# A nanobody against an NAD(P)-dependent oxidoreductase

A phenylalanine on a β-strand marks this site on an NAD(P)-dependent oxidoreductase from Bacillota, and all three CDRs of the starting nanobody meet its ring. The target sequence may represent one domain of the enzyme.

Target: MMKIGFIGVGVMGKGMVKNLCKANYDVSIYTRTKDKVLDILDQVTWCDSIKECVKDKDIIMTMVGFPKDVEEVYFESDGIIENVNPNSILIDFTTSTPCLSQKIYKICKDKQIFSLDAPVSGEILVH

Starting nanobody: QVQLQESGGGLVQAGGSLRLSCAASGNISSSKFIGWYRQAPGKEREFVAAILVLGFTDYADSVKGRFTISRDNAKNTVYLQMNSLKPEDTAVYYCASEPGLYWGQGTQVTVSS

Co-folded model of the target and the binder:
Amino acid sequence: MMKIGFIGVGVMGKGMVKNLCKANYDVSIYTRTKDKVLDILDQVTWCDSIKECVKDKDIIMTMVGFPKDVEEVYFESDGIIENVNPNSILIDFTTSTPCLSQKIYKICKDKQIFSLDAPVSGEILVH
Amino acid sequence: QVQLQESGGGLVQAGGSLRLSCAASGNISSSKFIGWYRQAPGKEREFVAAILVLGFTDYADSVKGRFTISRDNAKNTVYLQMNSLKPEDTAVYYCASEPGLYWGQGTQVTVSS
Repeated sequence: MMKIGFIGVGVMGKGMVKNLCKANYDVSIYTRTKDKVLDILDQVTWCDSIKECVKDKDIIMTMVGFPKDVEEVYFESDGIIENVNPNSILIDFTTSTPCLSQKIYKICKDKQIFSLDAPVSGEILVH
Repeated sequence: QVQLQESGGGLVQAGGSLRLSCAASGNISSSKFIGWYRQAPGKEREFVAAILVLGFTDYADSVKGRFTISRDNAKNTVYLQMNSLKPEDTAVYYCASEPGLYWGQGTQVTVSS
């Protein structure tokens, strides 16, 4: 079974998570505000940190608010890049800048991690 | 374990087209990644295109709009359609089932000017 770590479960992120659960993927989530996702907690594995959320996953998905939020969740010391497993696939659905996406891609390439920038297209793939 | 075999390479004039095939021995519908890489003489191996289990595709900037990756699960095969070929596309093309780790023996593509 494909294991998914999903980071950033706001309005759009929650919709994507619900669709992944309907497709019977094993979904773990991390987001800053647990109160906003109480309605789906019985369908997912809640994680208290990014480190926990990305551990032993096949695919890491991010849907955060702004480019600076992308930079924080990826590059800070307890973020995705330091904690993700080799051979993982990273998919960022956040509307971000080409420069930041290229930075993530280059660093991931050096770590044998594939990264993809997929703004606005994530809803199409889960059904 | 998926075994991969590339085919479809050859000599083609600039502006021409080729279709590469990557035939798999295992079930590709459960693979999270199938990708194409290429290596020109004296250069590092570089990413070309990938198709993912969730239907995502990605392309190197140098091939966007010219190359198309697709998957036929019934034939257990991934294709790379290469259009508007340029001499710079000359390389050995490799199919890989893991990002940057495992690939086949490769197929030569030569684009003459």

All structures here are modelled, and every effect on binding is predicted by evaluating them rather than measured. Numbering runs sequentially along each chain, without an antibody scheme.

That phenylalanine is target Phe114, which adjoins a hydrophobic surface including Met2, Ile59, Ile89, Ile91 and Leu116. Each round alters the incumbent, the best design so far. Changes are always in the binder, and the residues they contact are the target's. Both chains have an Asp58.

## Around target Phe114

Round 1 combines F33Y in CDR1 with A50G in CDR2. Binder Phe33 rests against target Phe114, which Ala50 only grazes. The variant underperforms in silico and is dropped. It has no reliably modelled pose, so either a hydroxyl in a nonpolar contact or a more flexible backbone could be responsible.

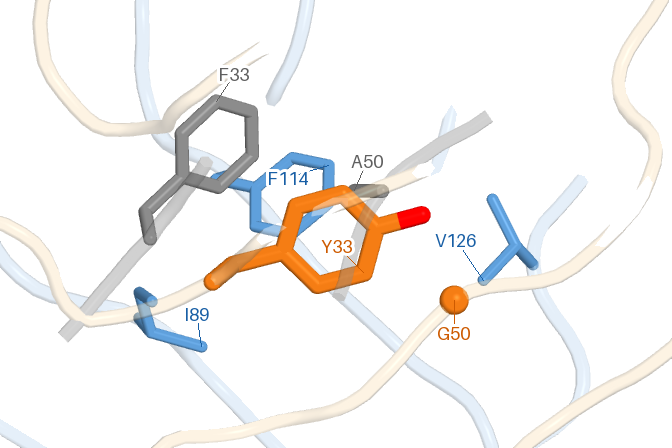
F33Y and A50G near target Ile89, Phe114 and Val126, with old side chains gray, new ones orange and target residues blue. The close-ups each come from a single predicted structure, whose polar contacts are dashed; the text goes by what most predictions agree on, which may be fewer bonds.

In round 2, P99V replaces a CDR3 proline that lies against target Phe114. This design is expected to be a stronger binder and becomes the incumbent. Val99 keeps that contact and adds Asn87 and Ile113, while binder Glu98 gains a backbone hydrogen bond to Asn87 and Phe56 reaches Ser121. Removing the proline ring probably lets the loop settle closer to the target.

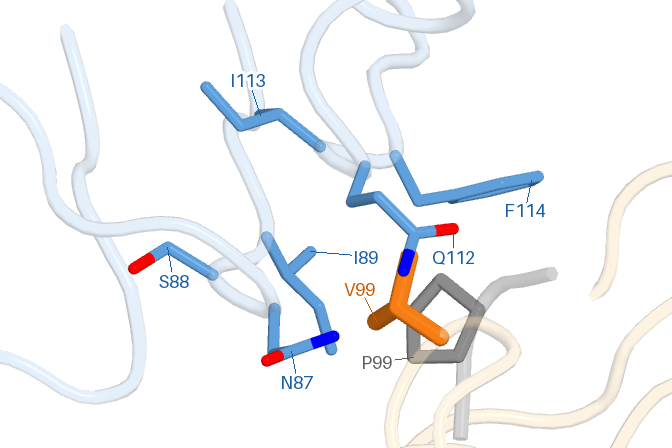
P99V beside target Asn87, Ile113 and Phe114.

## CDR2 and the hydrophobic strands

Round 3 pairs F56N with D58F. Binder Phe56 contacts target Ile91, Phe93, Ala118, Ser121 and Ile124, and binder Asp58 lies on Phe114. The pair comes out far behind in the prediction, with no dependable pose. A small amide seems poorly suited to this largely nonpolar patch, although the new ring at 58 may also interfere.

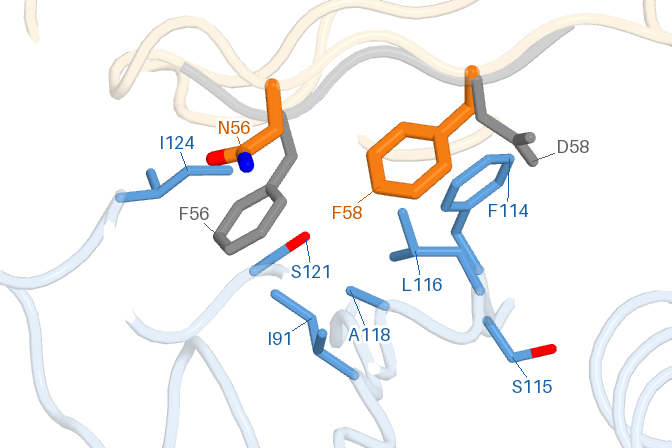
F56N and D58F laid onto the earlier pose, near target Ile91, Phe114, Leu116 and Ala118.

Round 4 introduces V53F and, in CDR3, L101K. Binder Val53 touches target Met2 and Ile59, whereas Leu101 just brushes Asn87. The variant is superior by the score, and both changes are carried forward. Phe53 extends to Met61 and Ile91, and binder Phe33 picks up Ile89. Lys101 remains peripheral, so fuller hydrophobic packing by the ring is the likelier cause, though the changes are not separated.

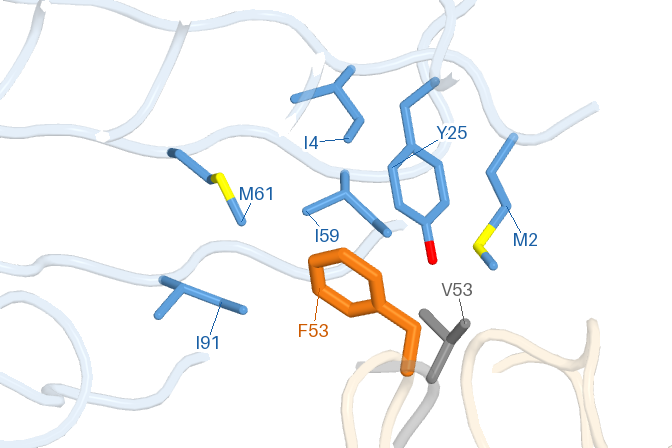
V53F among target Met2, Ile59, Met61 and Ile91.

The changes in round 5 are S30W, at a CDR1 serine that skims target Met2, and D58Y, at the binder aspartate lying on Phe114 and Leu116. By the model, the result is far less likely to bind. No trustworthy pose emerges. As in round 3, an aromatic ring at 58 may be too bulky, but the tryptophan is also a suspect.

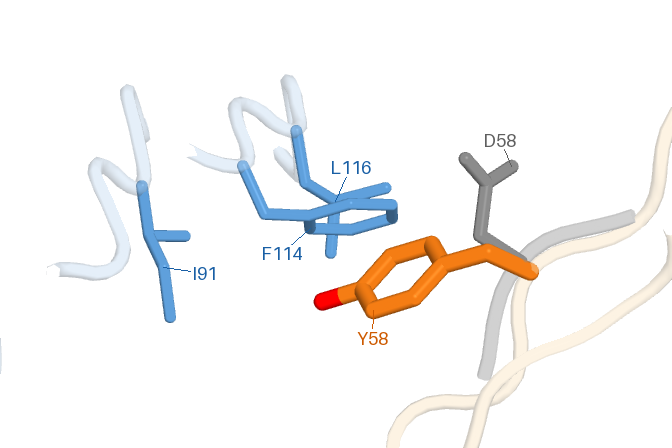
D58Y superimposed on the earlier pose, with target Ile91, Phe114 and Leu116.

Round 6 tests F56R with G100T. Binder Phe56 now sits against target Ile91, Phe93, Leu116 and Ser121, while Gly100 in CDR3 hardly reaches Asn87 and Gln112. The variant is far inferior by the score and cannot be placed with confidence. Burying a charge among nonpolar side chains is plausibly costly, and threonine may also restrict the loop.

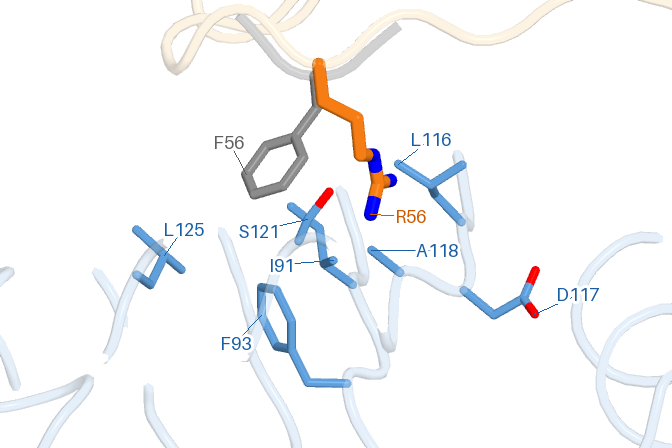
F56R laid onto the earlier pose, facing target Ile91, Phe93, Leu116 and Ser121.

## The rim at target Asp58 and Asn87

Round 7 makes the single change E98W, in a CDR3 residue whose backbone hydrogen-bonds to target Asn87. The design is expected to be a much weaker binder. Trp98 only grazes Asn87, and backbone bonds to that residue disappear from both position 98 and binder Val99. Because these are main-chain bonds, the indole presumably acts by displacing the loop.

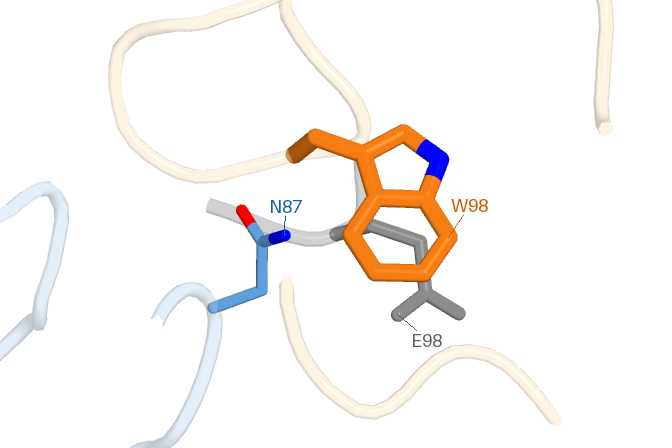
E98W next to target Asn87.

In round 8, E98W is joined by K32P in CDR1. Besides the Glu98 backbone bond, this involves binder Lys32, which lies along target Met2, Asp58 and Ile89, forms a salt bridge with that aspartate and hydrogen-bonds to the Asn87 backbone. The pair underperforms in silico. Pro32 contacts Met2, Ile59 and Ile89, Trp98 leans on target Asp58, and binder Leu52 gains Ile91. The added packing apparently cannot replace the polar links, though it may explain why the setback is milder than with E98W alone.

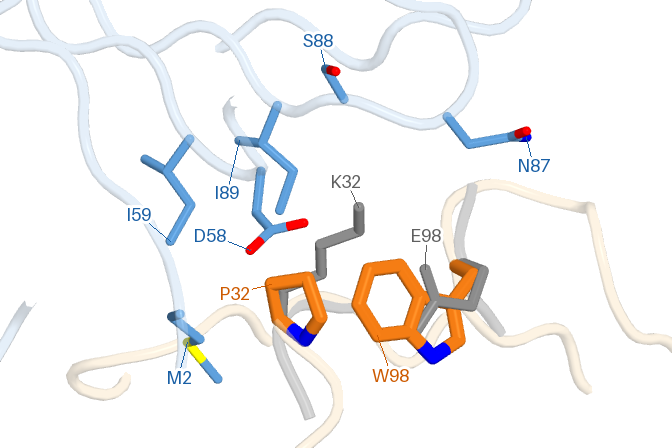
K32P and E98W near target Met2, Asp58, Ile59, Asn87 and Ile89.

Round 9 takes K32P by itself, replacing the same salt-bridging, hydrogen-bonding lysine. It comes out behind in the prediction. Pro32 again touches target Met2, Ile59 and Ile89 but makes neither polar bond. This suggests that the lysine's charged tip matters, although proline also constrains the backbone.

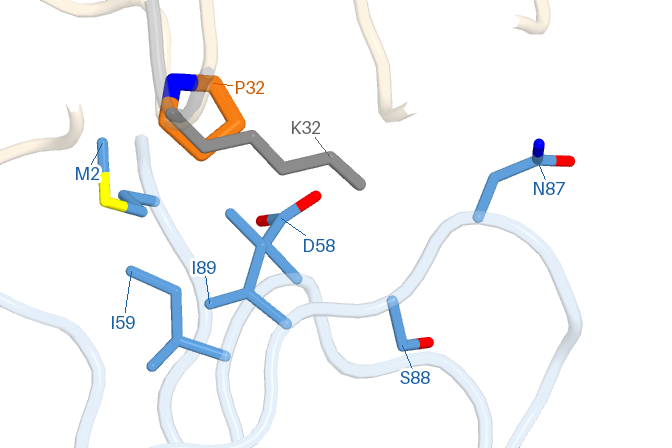
K32P with target Met2, Asp58, Ile59, Asn87 and Ile89.

## CDR2 packing and the neighboring loops

Round 10 brings together L52V and F56L. Binder Leu52 contacts target Ile89 and Phe114, and Phe56 covers Ile91, Phe93, Leu116 and Ser121. The variant outperforms the incumbent in silico and replaces it. Val52 adds Leu116 to the old contacts, and Leu56 settles on Ile91 and Ala118. Elsewhere, binder Phe53 gains Ile4 and Leu20, and Lys32 gains Ile59. Together, the smaller hydrophobic side chains may let CDR2 seat more deeply.

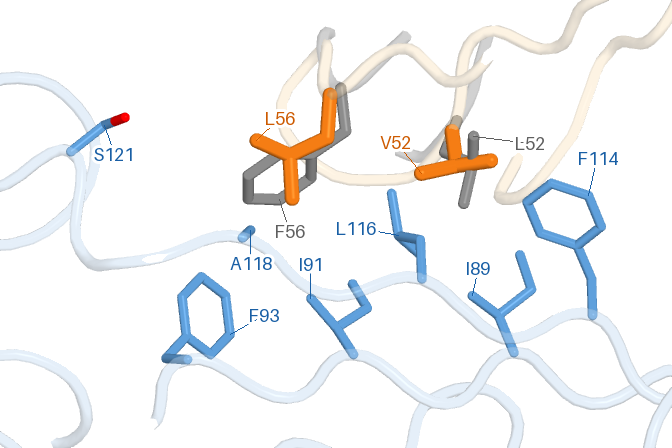
L52V and F56L against target Ile89, Ile91, Phe114, Leu116 and Ala118.

Round 11 applies F53P to the binder ring lodged among target Met2, Ile4, Leu20, Tyr25, Ile59, Met61 and Ile91. The design is less likely to bind, by the model. Pro53 retains only Met2 and Ile59. Binder Leu54 takes over Leu20 and Met61, but Lys32 loses Ile59 and Val52 loses Leu116. Proline is probably too short to fill this pocket.

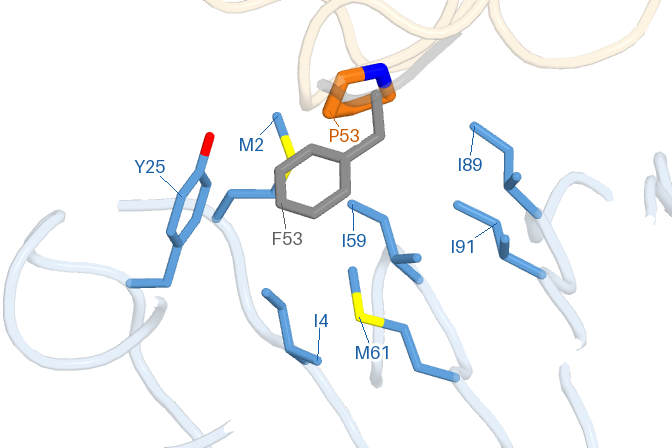
F53P among target Met2, Ile4, Tyr25, Ile59, Met61 and Ile91.

Round 12 combines K32L with L54G. Binder Lys32 supplies the polar links to target Asp58 and Asn87, and Leu54 touches Leu125. The variant underperforms by a wide margin in silico, and its pose is uncertain. Leucine cannot form a salt bridge and glycine offers no side chain for packing, so both could contribute.

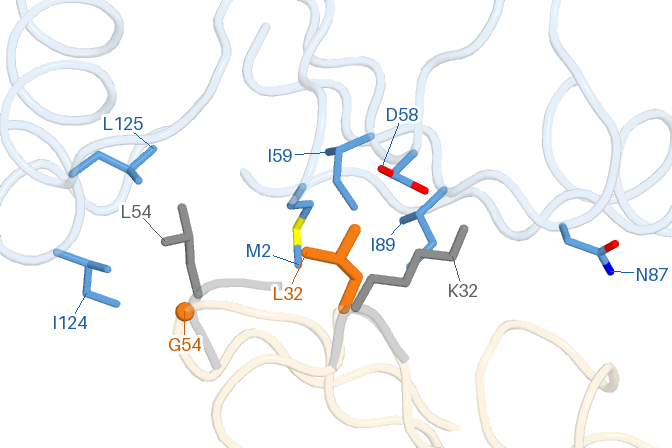
K32L and L54G overlaid on the earlier pose, near target Asp58, Asn87 and Leu125.

In round 13, F33W accompanies E98N. Binder Phe33 lies on target Ile89 and Phe114, and Glu98 makes its backbone bond to Asn87. The result is far inferior by the score. Both new residues preserve these interactions, and binder Val99 even adds a backbone bond to Gln112, but Val52 loses Ile89 and Leu56 loses Ala118. The larger ring may nudge CDR2 aside, though the contacts hardly explain so large a drop.

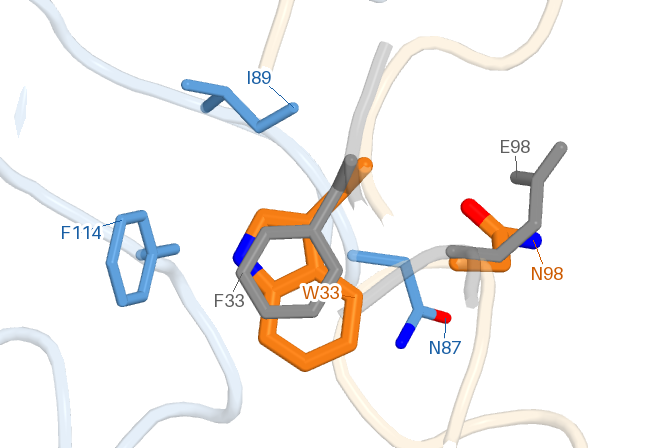
F33W and E98N beside target Asn87, Ile89 and Phe114.

Round 14 couples F33W with L54G, altering the binder's ring on target Ile89 and Phe114 and its leucine on Leu125. A much weaker binder is expected, and no convincing pose is found. Crowding at 33 and lost packing at 54 are both plausible, but neither change is tested alone.

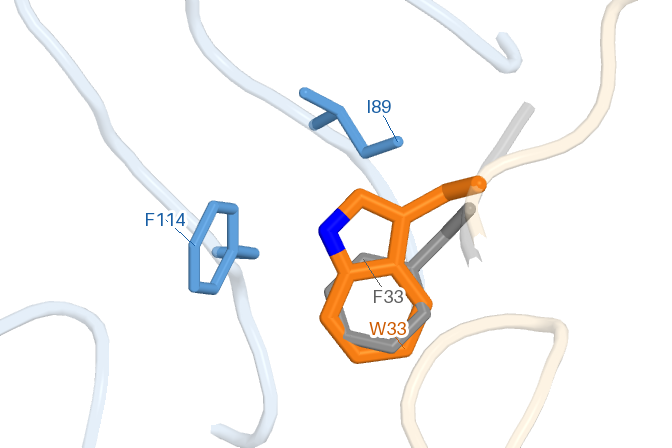
F33W laid onto the earlier pose, with target Ile89 and Phe114.

Round 15 changes only the binder leucine on target Ile91 and Ala118, through L56Q. This design comes out far behind in the prediction. Gln56 leaves both partners and contacts Ile124 instead. Since glutamine is close to leucine in size, polarity is the likely problem, consistent with the earlier asparagine and arginine variants.

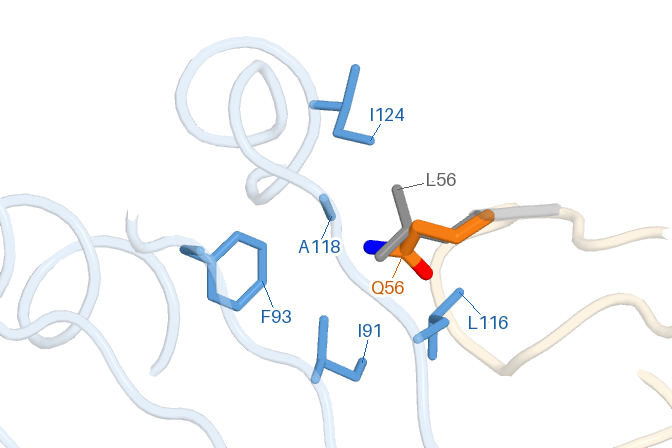
L56Q near target Ile91, Ala118 and Ile124.

Round 16 pairs K32N with F33W, replacing the binder lysine bonded to target Asp58 and Asn87 and the adjacent ring on Ile89 and Phe114. The model rates it far less likely to bind. Asn32 keeps only Met2 and Ile59, with neither polar link. Trp33 holds the old ring's contacts, but binder Val52 again loses Ile89. A short, neutral residue at 32 and crowding at 33 may both play a part.

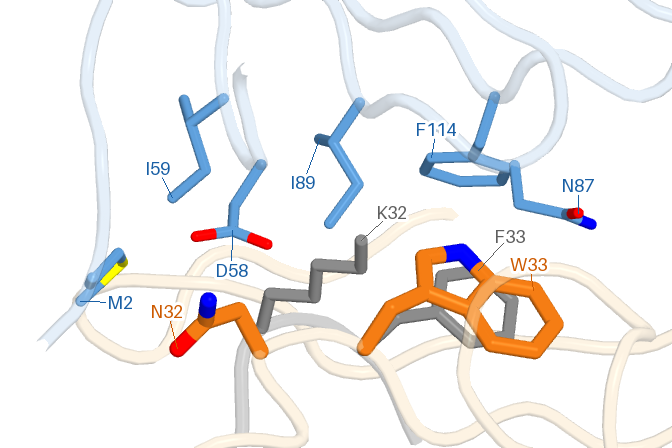
K32N and F33W near target Met2, Asp58, Asn87, Ile89 and Phe114.

Round 17 tries L56Q together with D58Q. Binder Leu56 rests on target Ile91 and Ala118, and binder Asp58 on Phe114 and Leu116. In silico, the variant underperforms heavily. Gln56 makes only glancing contact with its patch, Gln58 keeps just Phe114, and binder Phe53 loses Leu20. L56Q is already costly alone, so little can be inferred about position 58.

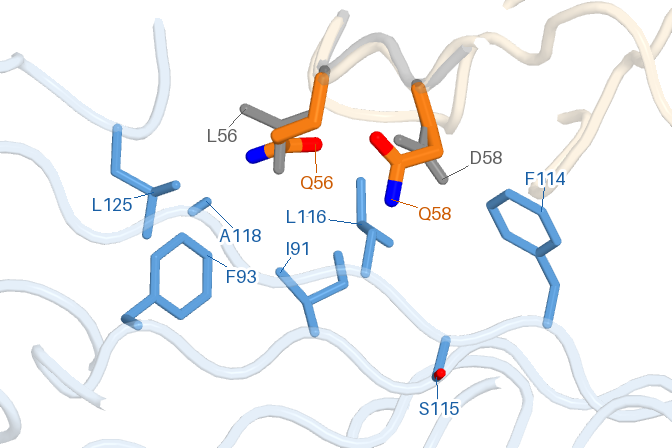
L56Q and D58Q beside target Ile91, Phe114, Leu116 and Ala118.

Round 18 introduces L54Y, where the binder touches target Leu125, and E98R, at the backbone bond to Asn87. The pair is far inferior by the score. Tyr54 adds Ile124, but Arg98 scarcely meets Asn87, binder Val99 loses that residue, and Val52 loses Leu116. Loosening of CDR3 is a plausible cause, as with E98W, although the tyrosine cannot be excluded.

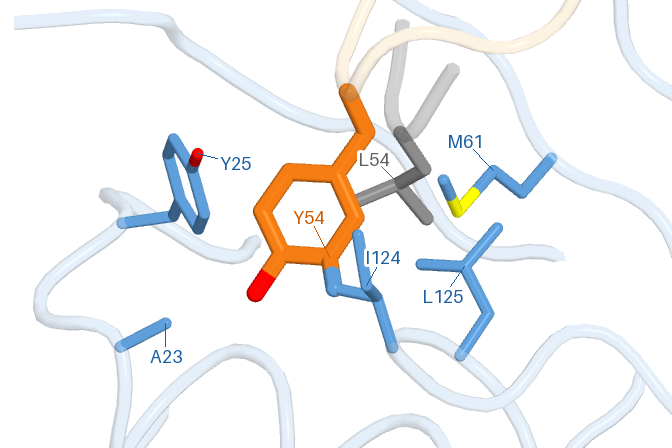
L54Y near target Tyr25, Met61, Ile124 and Leu125.

Round 19 tests F53L, at the binder ring that spans the pocket from target Met2 and Ile59 to Leu20 and Ile91. The variant is expected to be a weaker binder. Leu53 keeps Met2, Tyr25 and Ile59 but misses Ile4, Leu20, Met61 and Ile91. Hydrophobicity alone seems insufficient without the ring's reach.

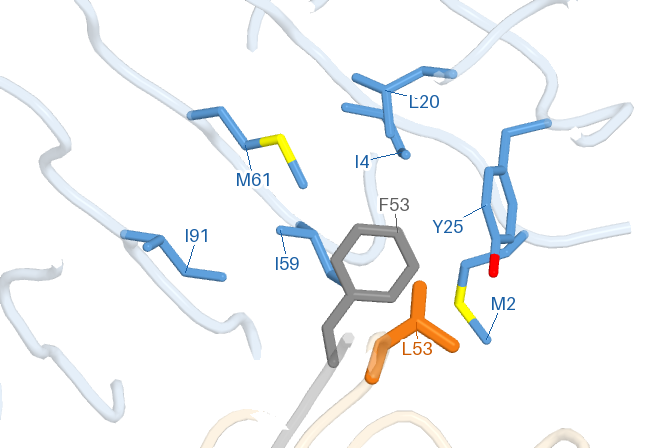
F53L among target Met2, Ile4, Leu20, Tyr25, Ile59, Met61 and Ile91.

## The whole interface

The best design is the round 10 incumbent, carrying L52V, V53F, F56L, P99V and L101K. It comes out far ahead of the start in the prediction, and its interface is modelled with confidence.

Final nanobody: QVQLQESGGGLVQAGGSLRLSCAASGNISSSKFIGWYRQAPGKEREFVAAIVFLGLTDYADSVKGRFTISRDNAKNTVYLQMNSLKPEDTAVYYCASEVGKYWGQGTQVTVSS

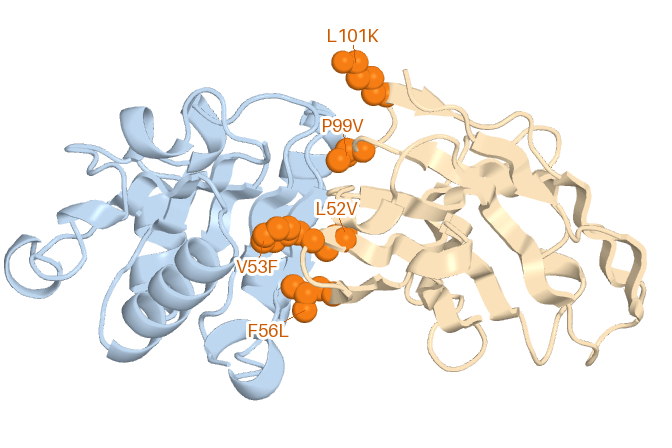
The final complex, with the target pale blue, the binder pale orange and side chains that differ from the start as orange spheres.

The predictions favor a closely fitted hydrophobic core with polar anchors at its rim. Binder position 53 does best with phenylalanine, which fills the target pocket around Ile4, Leu20, Ile59 and Met61 more fully than the smaller residues tried. Position 56 calls for a nonpolar side chain on target Ile91 and Ala118, with leucine favored in combination with Val52. Binder Phe33, Phe47, Ala50, Val52, Asp58 and Val99 surround target Phe114, and valine is preferred to proline at 99. At the rim, the model favors binder Lys32 for its links to target Asp58 and Asn87, and Glu98 with its backbone bonded to Asn87.

The clearest things to avoid, by these predictions, are a polar residue at binder position 56, a smaller one at 53, proline at 32 and tryptophan at 98. Larger rings at 33 and replacements of binder Leu54 or Asp58 also accompany poorer predictions, but only alongside other changes, so those warnings are less certain.